User: The target is small ribosomal subunit protein eS24 from unclassified Candidatus Bathyarchaeota: MDIEVLEEFYNPLLERREVRFQVKHPGSATPERFKVRQALREVFNVDLDRLFILRLVTKTGMNVSEGICHIYENPENVKYLVPRHIYVKNLPPEERAKLKEAR

The starting binder is a nanobody: QVQLVETGGGLVQPGGSLRLSCTASGFTVKTHSMTWYRQAPGKQRELVAVIAGLNGKTNYTDSVRGRFTISRDNTKNMVYLQMNSLKPEDTAVYYCNVLDSDSWGQGTQVTVSS

A model of the two together, with the target as the first chain:
Amino acid sequence: MDIEVLEEFYNPLLERREVRFQVKHPGSATPERFKVRQALREVFNVDLDRLFILRLVTKTGMNVSEGICHIYENPENVKYLVPRHIYVKNLPPEERAKLKEAR
Amino acid sequence: QVQLVETGGGLVQPGGSLRLSCTASGFTVKTHSMTWYRQAPGKQRELVAVIAGLNGKTNYTDSVRGRFTISRDNTKNMVYLQMNSLKPEDTAVYYCNVLDSDSWGQGTQVTVSS
Repeated sequence: MDIEVLEEFYNPLLERREVRFQVKHPGSATPERFKVRQALREVFNVDLDRLFILRLVTKTGMNVSEGICHIYENPENVKYLVPRHIYVKNLPPEERAKLKEAR
Repeated sequence: QVQLVETGGGLVQPGGSLRLSCTASGFTVKTHSMTWYRQAPGKQRELVAVIAGLNGKTNYTDSVRGRFTISRDNTKNMVYLQMNSLKPEDTAVYYCNVLDSDSWGQGTQVTVSS
């Protein structure tokens, strides 16, 4: 997959980077969210505990997905600013599966 | 049903004060990060203040720091914005929302004019 950053805004009030991006995935379905998160980690050279995908949507009739991710300066703020449903969606698939079984 | 209703806007002279209120229903403000945004005519909506759901930590955009105070009343499920030392550039429609929500109410108009 190939990542292209479309826009980036720094939000000083939330101490986070707000990034709009594209994922090109020719010959493939929409990539798994955690795989995209790992690819974004490599693009931005940050730890996963600072990077969260808010949205990821495949454009109709194309092998391109568009998304929004947030990169937090301080990972301690993630506990307070990232809602649980977003945090869970960003977990590895095996960890998400464990949470579904427990609940 | 999640609903947020903003009230308390009005016309005020420069240097005056207003207190905006946000009544929440369908969810608990204590467990959510709550925000105030504003949108002046012809401009993009901007984040003004945030109160984090779990620890109550607040932050403000630089143009309002020291003049505005976000707070909440968890027993009434309400969020407030106390606005002091108002300036003409604070004129806008003010919106309350859950952080990162795309759903907006009608807001409340604040007009600061001599």

How does it sit on the target?

Expert: With each chain numbered sequentially, the binder's L47 in the framework, V50 in CDR2 and L99 in CDR3 cover a hydrophobic patch formed by target L13, L14 and L81. Binder S33 and N59 hydrogen-bond to the backbone of target Y80 and L13, respectively. Binder N55 rests against that tyrosine, and D100 forms a salt bridge with target R16. All structures and binding effects here are computed, not measured.

User: Take that as the baseline. S33Y replaces the CDR1 serine bonded to target Y80. Which is predicted to bind more strongly?

Expert: The baseline, by far. The variant has no reliable bound arrangement, perhaps because tyrosine is too bulky so near the target backbone.

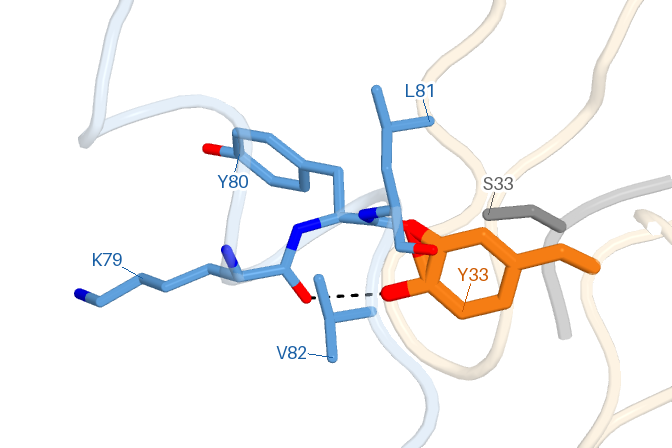
S33Y, with the old side chain gray, the new one orange, and target K79, Y80, L81 and V82 blue. These views use one predicted model apiece and draw its polar contacts as dashes; the text counts only contacts that most of the models share.

User: D100Q changes the CDR3 aspartate paired with target R16. Is looser binding expected?

Expert: Yes, much looser, and the nanobody cannot be placed with confidence. Glutamine is polar but neutral, so the lost charge probably matters.

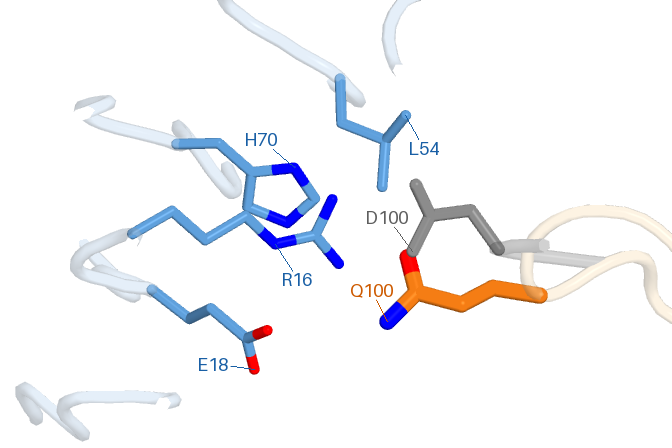
D100Q overlaid on the earlier pose, near target R16, E18, L54 and H70.

User: Binder G53, in CDR2, only grazes target Y80. Does G53Y strengthen predicted binding?

Expert: No, it stays about the same, so glycine remains. The new ring lies against target Y80, but that extra contact brings no evident benefit.

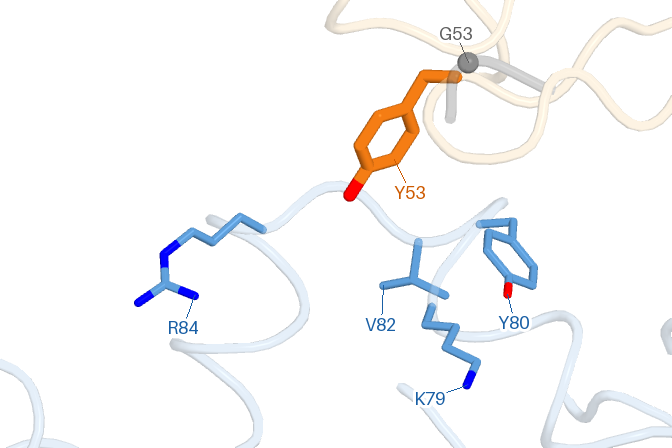
G53Y beside target K79, Y80, V82 and R84.

User: In CDR3, D100 pairs with target R16 and D102 brushes target R55. How does D100P with D102Y rank against the baseline?

Expert: The baseline is predicted to bind far more strongly. No dependable pose emerges. Losing the salt bridge is a plausible cause, though the two changes cannot be separated.

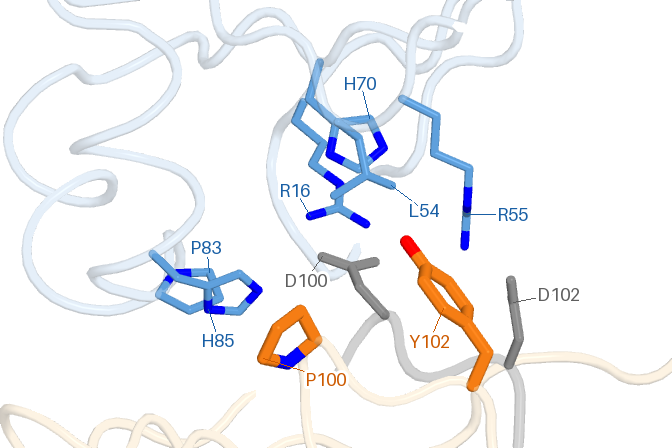
D100P and D102Y overlaid on the earlier pose, near target R16, L54 and R55.

User: Binder V50 touches target L13 and L14. Will V50I loosen the modelled binding?

Expert: No, it looks equally tight, and valine stays. Isoleucine meets the same two leucines, suggesting that an extra carbon fits but adds little.

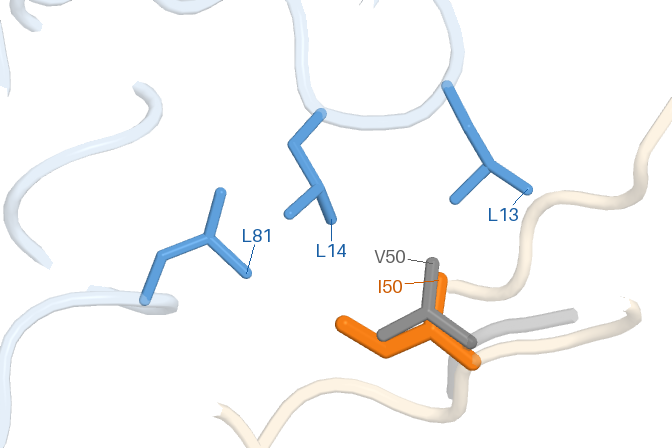
V50I beside target L13, L14 and L81.

User: V50P changes that same leucine contact, and K57L replaces a CDR2 lysine just reaching target N77. Do they strengthen binding together?

Expert: No, predicted binding gets much weaker, with no convincing placement. Proline may distort the binder's strand, but K57L could also contribute.

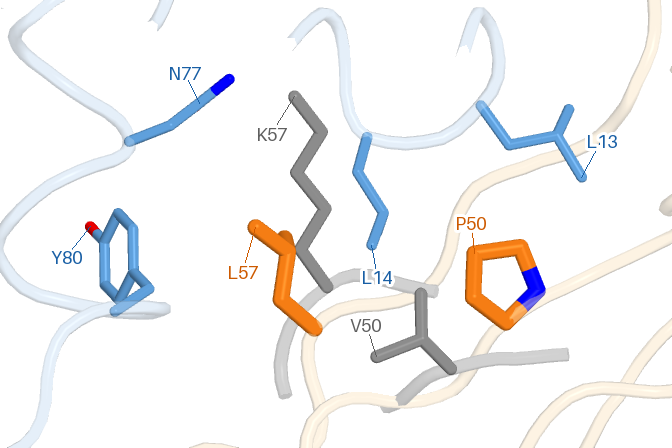
V50P and K57L with target L13, L14, N77 and Y80.

User: Binder L54, in CDR2, skims target K79, while binder L99 meets target L14 and L81. Which ranks higher, L54V with L99P or the baseline?

Expert: The baseline has far stronger computed binding. The variant's pose is uncertain. Proline could bend CDR3 and uncover the hydrophobic patch, although neither change is isolated.

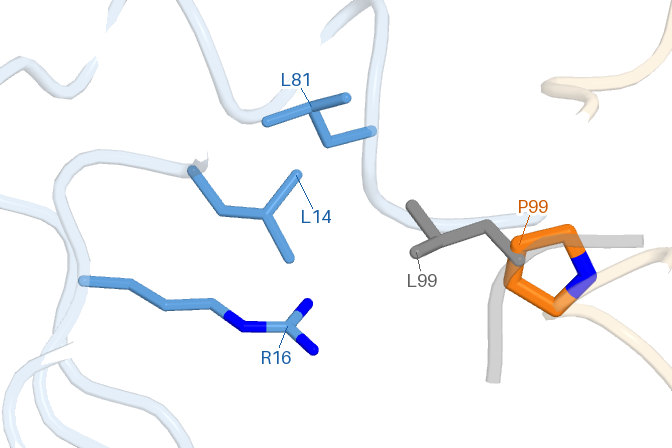
L99P overlaid on the earlier pose, near target L14, R16 and L81.

User: Will the target be held less tightly after D100H replaces the partner of its R16?

Expert: Yes, far less tightly in the prediction, which offers no trustworthy pose. Histidine presumably cannot replace a negative charge opposite arginine.

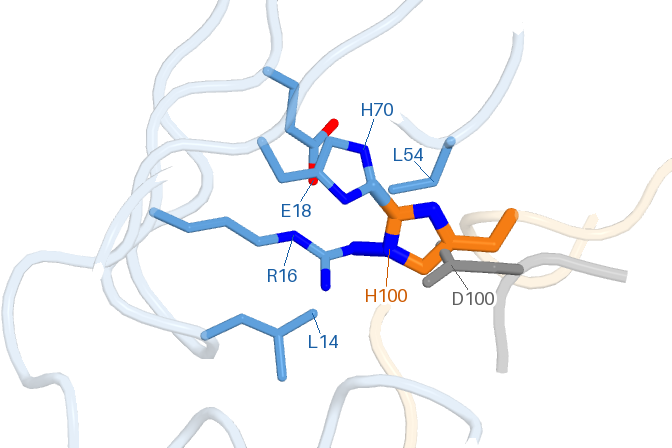
D100H near target L14, R16, E18, L54 and H70.

User: S33A removes the hydroxyl bonded to the backbone of target Y80. Does it strengthen binding?

Expert: Yes, predicted binding is much stronger, and this becomes the baseline. Alanine nestles against target L81, and binder G53 gains a backbone-to-backbone hydrogen bond with target Y80. The small nonpolar side chain likely lets the surfaces settle together.

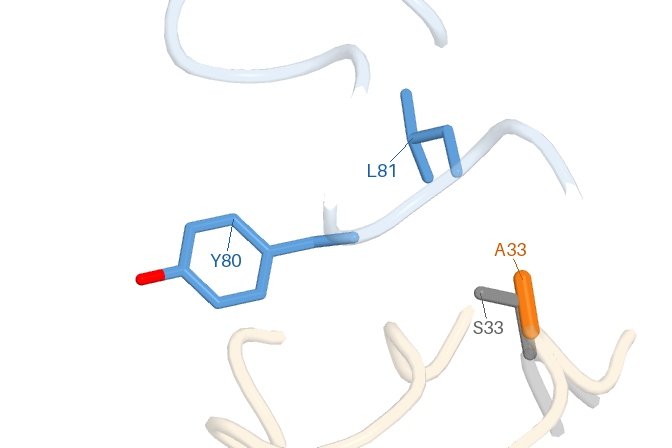
S33A beside target Y80 and L81.

User: Binder A52, in CDR2, hardly reaches target Y80 and L81. How does A52F rank against the new baseline?

Expert: The variant is predicted to bind more strongly and is carried forward. Phenylalanine contacts target N77, Y80 and L81, though binder V50 loses touch with target L13. The ring seems to fill space that alanine leaves empty.

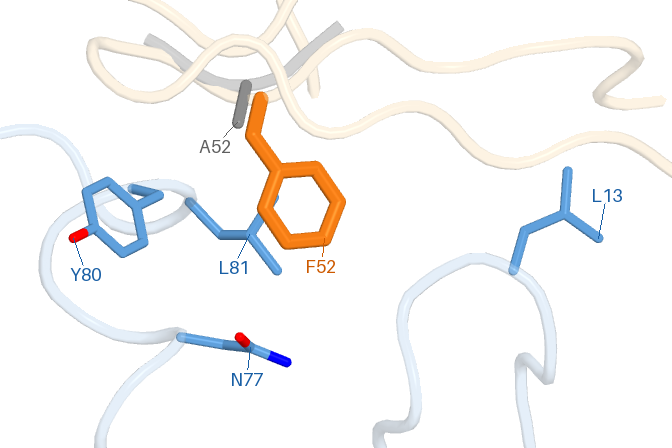
A52F among target L13, N77, Y80 and L81.

User: F52M replaces that ring, and N59D replaces the CDR2 amide bonded to target L13. Is the pair expected to loosen binding?

Expert: Yes, greatly. Methionine keeps target Y80 and L81 but misses N77. Aspartate still touches target L13, as binder V50 does again, but the hydrogen bond disappears, presumably because a carboxylate cannot donate one. Either change could be responsible.

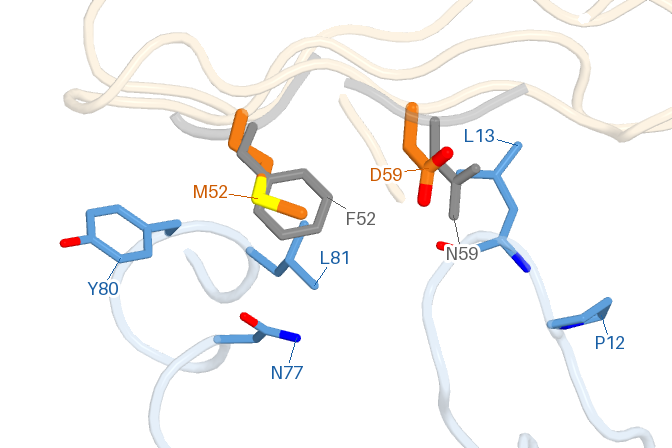
F52M and N59D with target P12, L13, N77, Y80 and L81.

User: Binder F52 spans target N77, Y80 and L81, and binder N55 leans on the same tyrosine. Does F52V with N55D strengthen binding?

Expert: No, computed binding is far weaker. Both new residues touch only target Y80. Binder A33 loses target L81, and binder G53 loses its backbone bond, suggesting that the pair unsettles the surrounding fit.

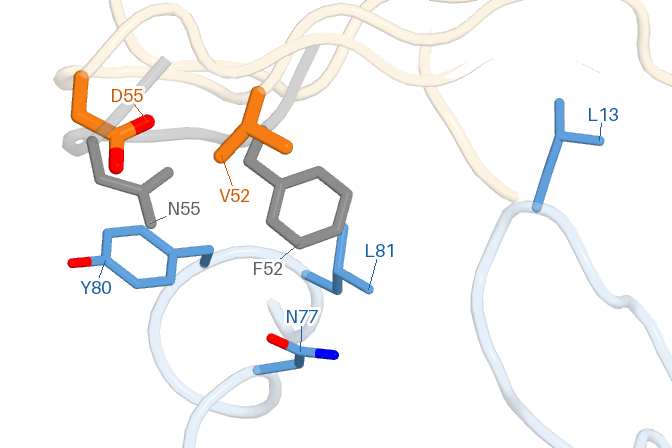
F52V and N55D with target L13, N77, Y80 and L81.

User: F52L alone replaces the ring lying across target N77, Y80 and L81. Which binds more strongly, variant or baseline?

Expert: The baseline, according to the prediction. Leucine retains target Y80 and L81 but not N77, so hydrophobicity without the ring's reach seems insufficient.

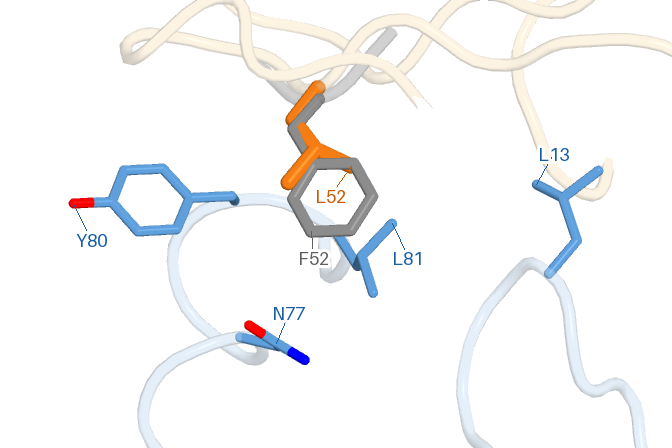
F52L among target L13, N77, Y80 and L81.

User: Binder D100 now touches target L54 as well as R16. Will D100L loosen predicted binding?

Expert: Yes, sharply, leaving no credible pose. A greasy side chain apparently cannot compensate for the salt bridge, even beside a target leucine.

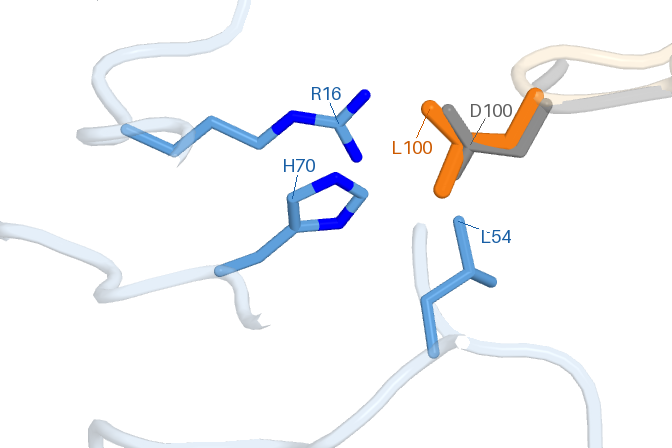
D100L overlaid on the earlier pose, near target R16, L54 and H70.

User: Binder G53 bonds through its backbone to target Y80. Does G53I strengthen binding?

Expert: No, modelled binding gets weaker. Isoleucine keeps the bond and adds contact with target Y80 and L81, but binder F52 loses target N77 and binder L54 loses target Y80. Branching close to the backbone may displace these neighbours.

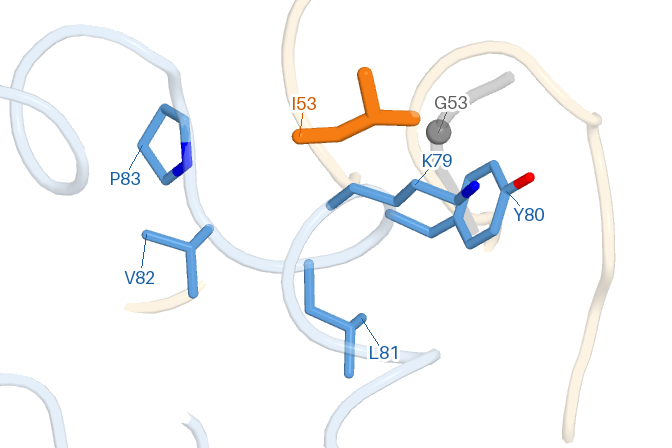
G53I beside target K79, Y80, L81, V82 and P83.

User: F52N puts an amide where the ring meets target N77, Y80 and L81. How does it rank?

Expert: The baseline is expected to bind more strongly. Asparagine reaches only target Y80 and is probably too short and polar for this surface.

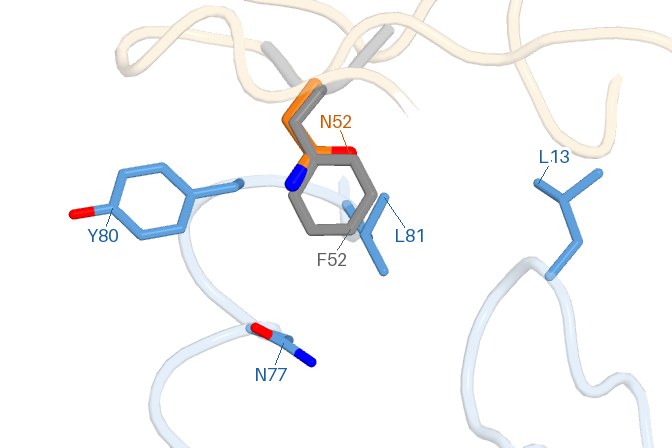
F52N among target L13, N77, Y80 and L81.

User: Binder H32, in CDR1, has no consistent target contact, while G53 has its bond to target Y80. Will H32Y with G53A loosen binding?

Expert: No, predicted binding is tighter, and both changes join the baseline. Tyrosine reaches target P83, while alanine keeps the backbone bond and rests against target Y80. Aromatic rings often sit well on proline, and a methyl may fit without crowding, but neither change can take sole credit.

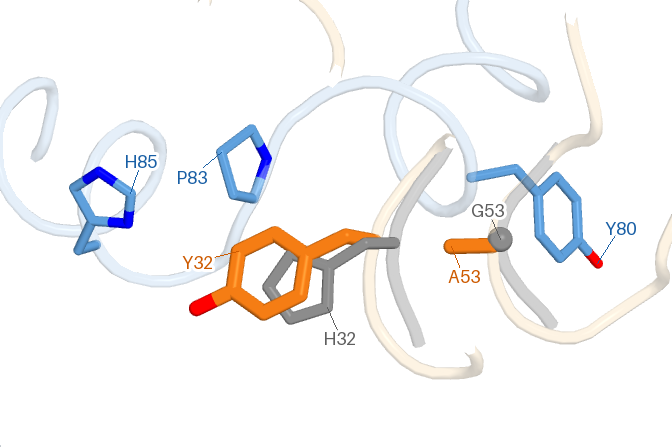
H32Y and G53A with target Y80, P83 and H85.

User: D100G removes the side chain meeting target R16 and L54. Does it strengthen binding?

Expert: No, computed binding falls steeply, with no well-defined complex. The missing charge is again the likely cause, possibly compounded by a floppier loop.

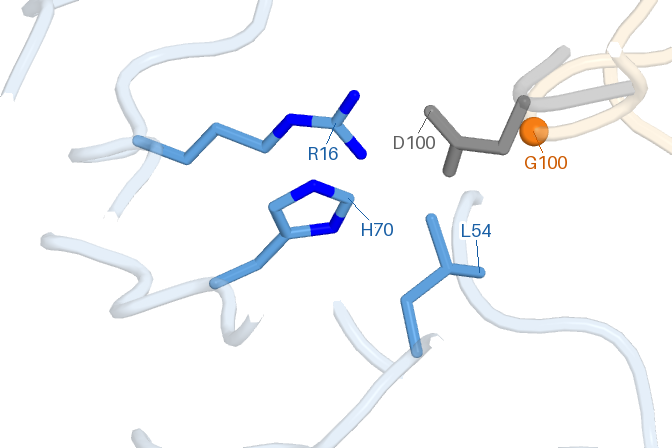
D100G overlaid on the earlier pose, near target R16, L54 and H70.

User: Which design comes out best overall?

Expert: The one carrying H32Y, S33A, A52F and G53A. It has a confidently modelled interface and is predicted to bind far more strongly than the start.

Its sequence is: QVQLVETGGGLVQPGGSLRLSCTASGFTVKTYAMTWYRQAPGKQRELVAVIFALNGKTNYTDSVRGRFTISRDNTKNMVYLQMNSLKPEDTAVYYCNVLDSDSWGQGTQVTVSS

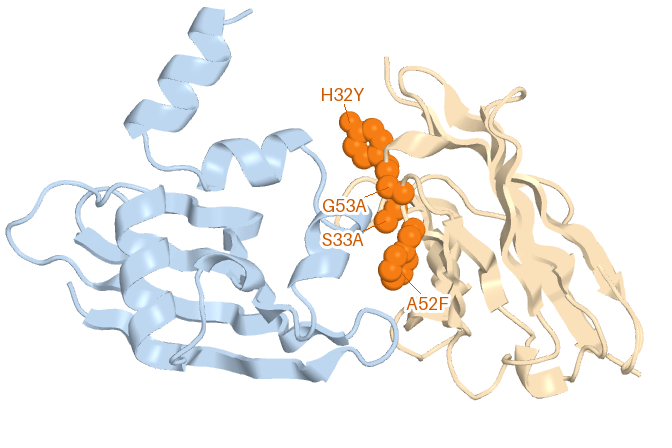
The whole final complex, with the target pale blue, the binder pale orange and the side chains that differ from the start as orange spheres.

User: What does this target want from a binder?

Expert: The predictions favor a close hydrophobic fit flanked by charge pairs. On the binder, that means alanine at 33 against target L81, phenylalanine at 52 across target N77, Y80 and L81, and aspartate at 100 opposite target R16. Binder Y32 and A53 help as a pair, and D102 forms another salt bridge, with target R55, in the final model.

They also favor keeping binder L47, L99 and valine or isoleucine at 50 over the target's leucines, along with the hydrogen bonds from binder N59 and the backbone at 53. They argue against bulk at 33, smaller side chains at 52, isoleucine at 53 and losing the charge at 100. Proline at 50 or 99 and aspartate at 55 or 59 also look risky, though each appears only alongside another change.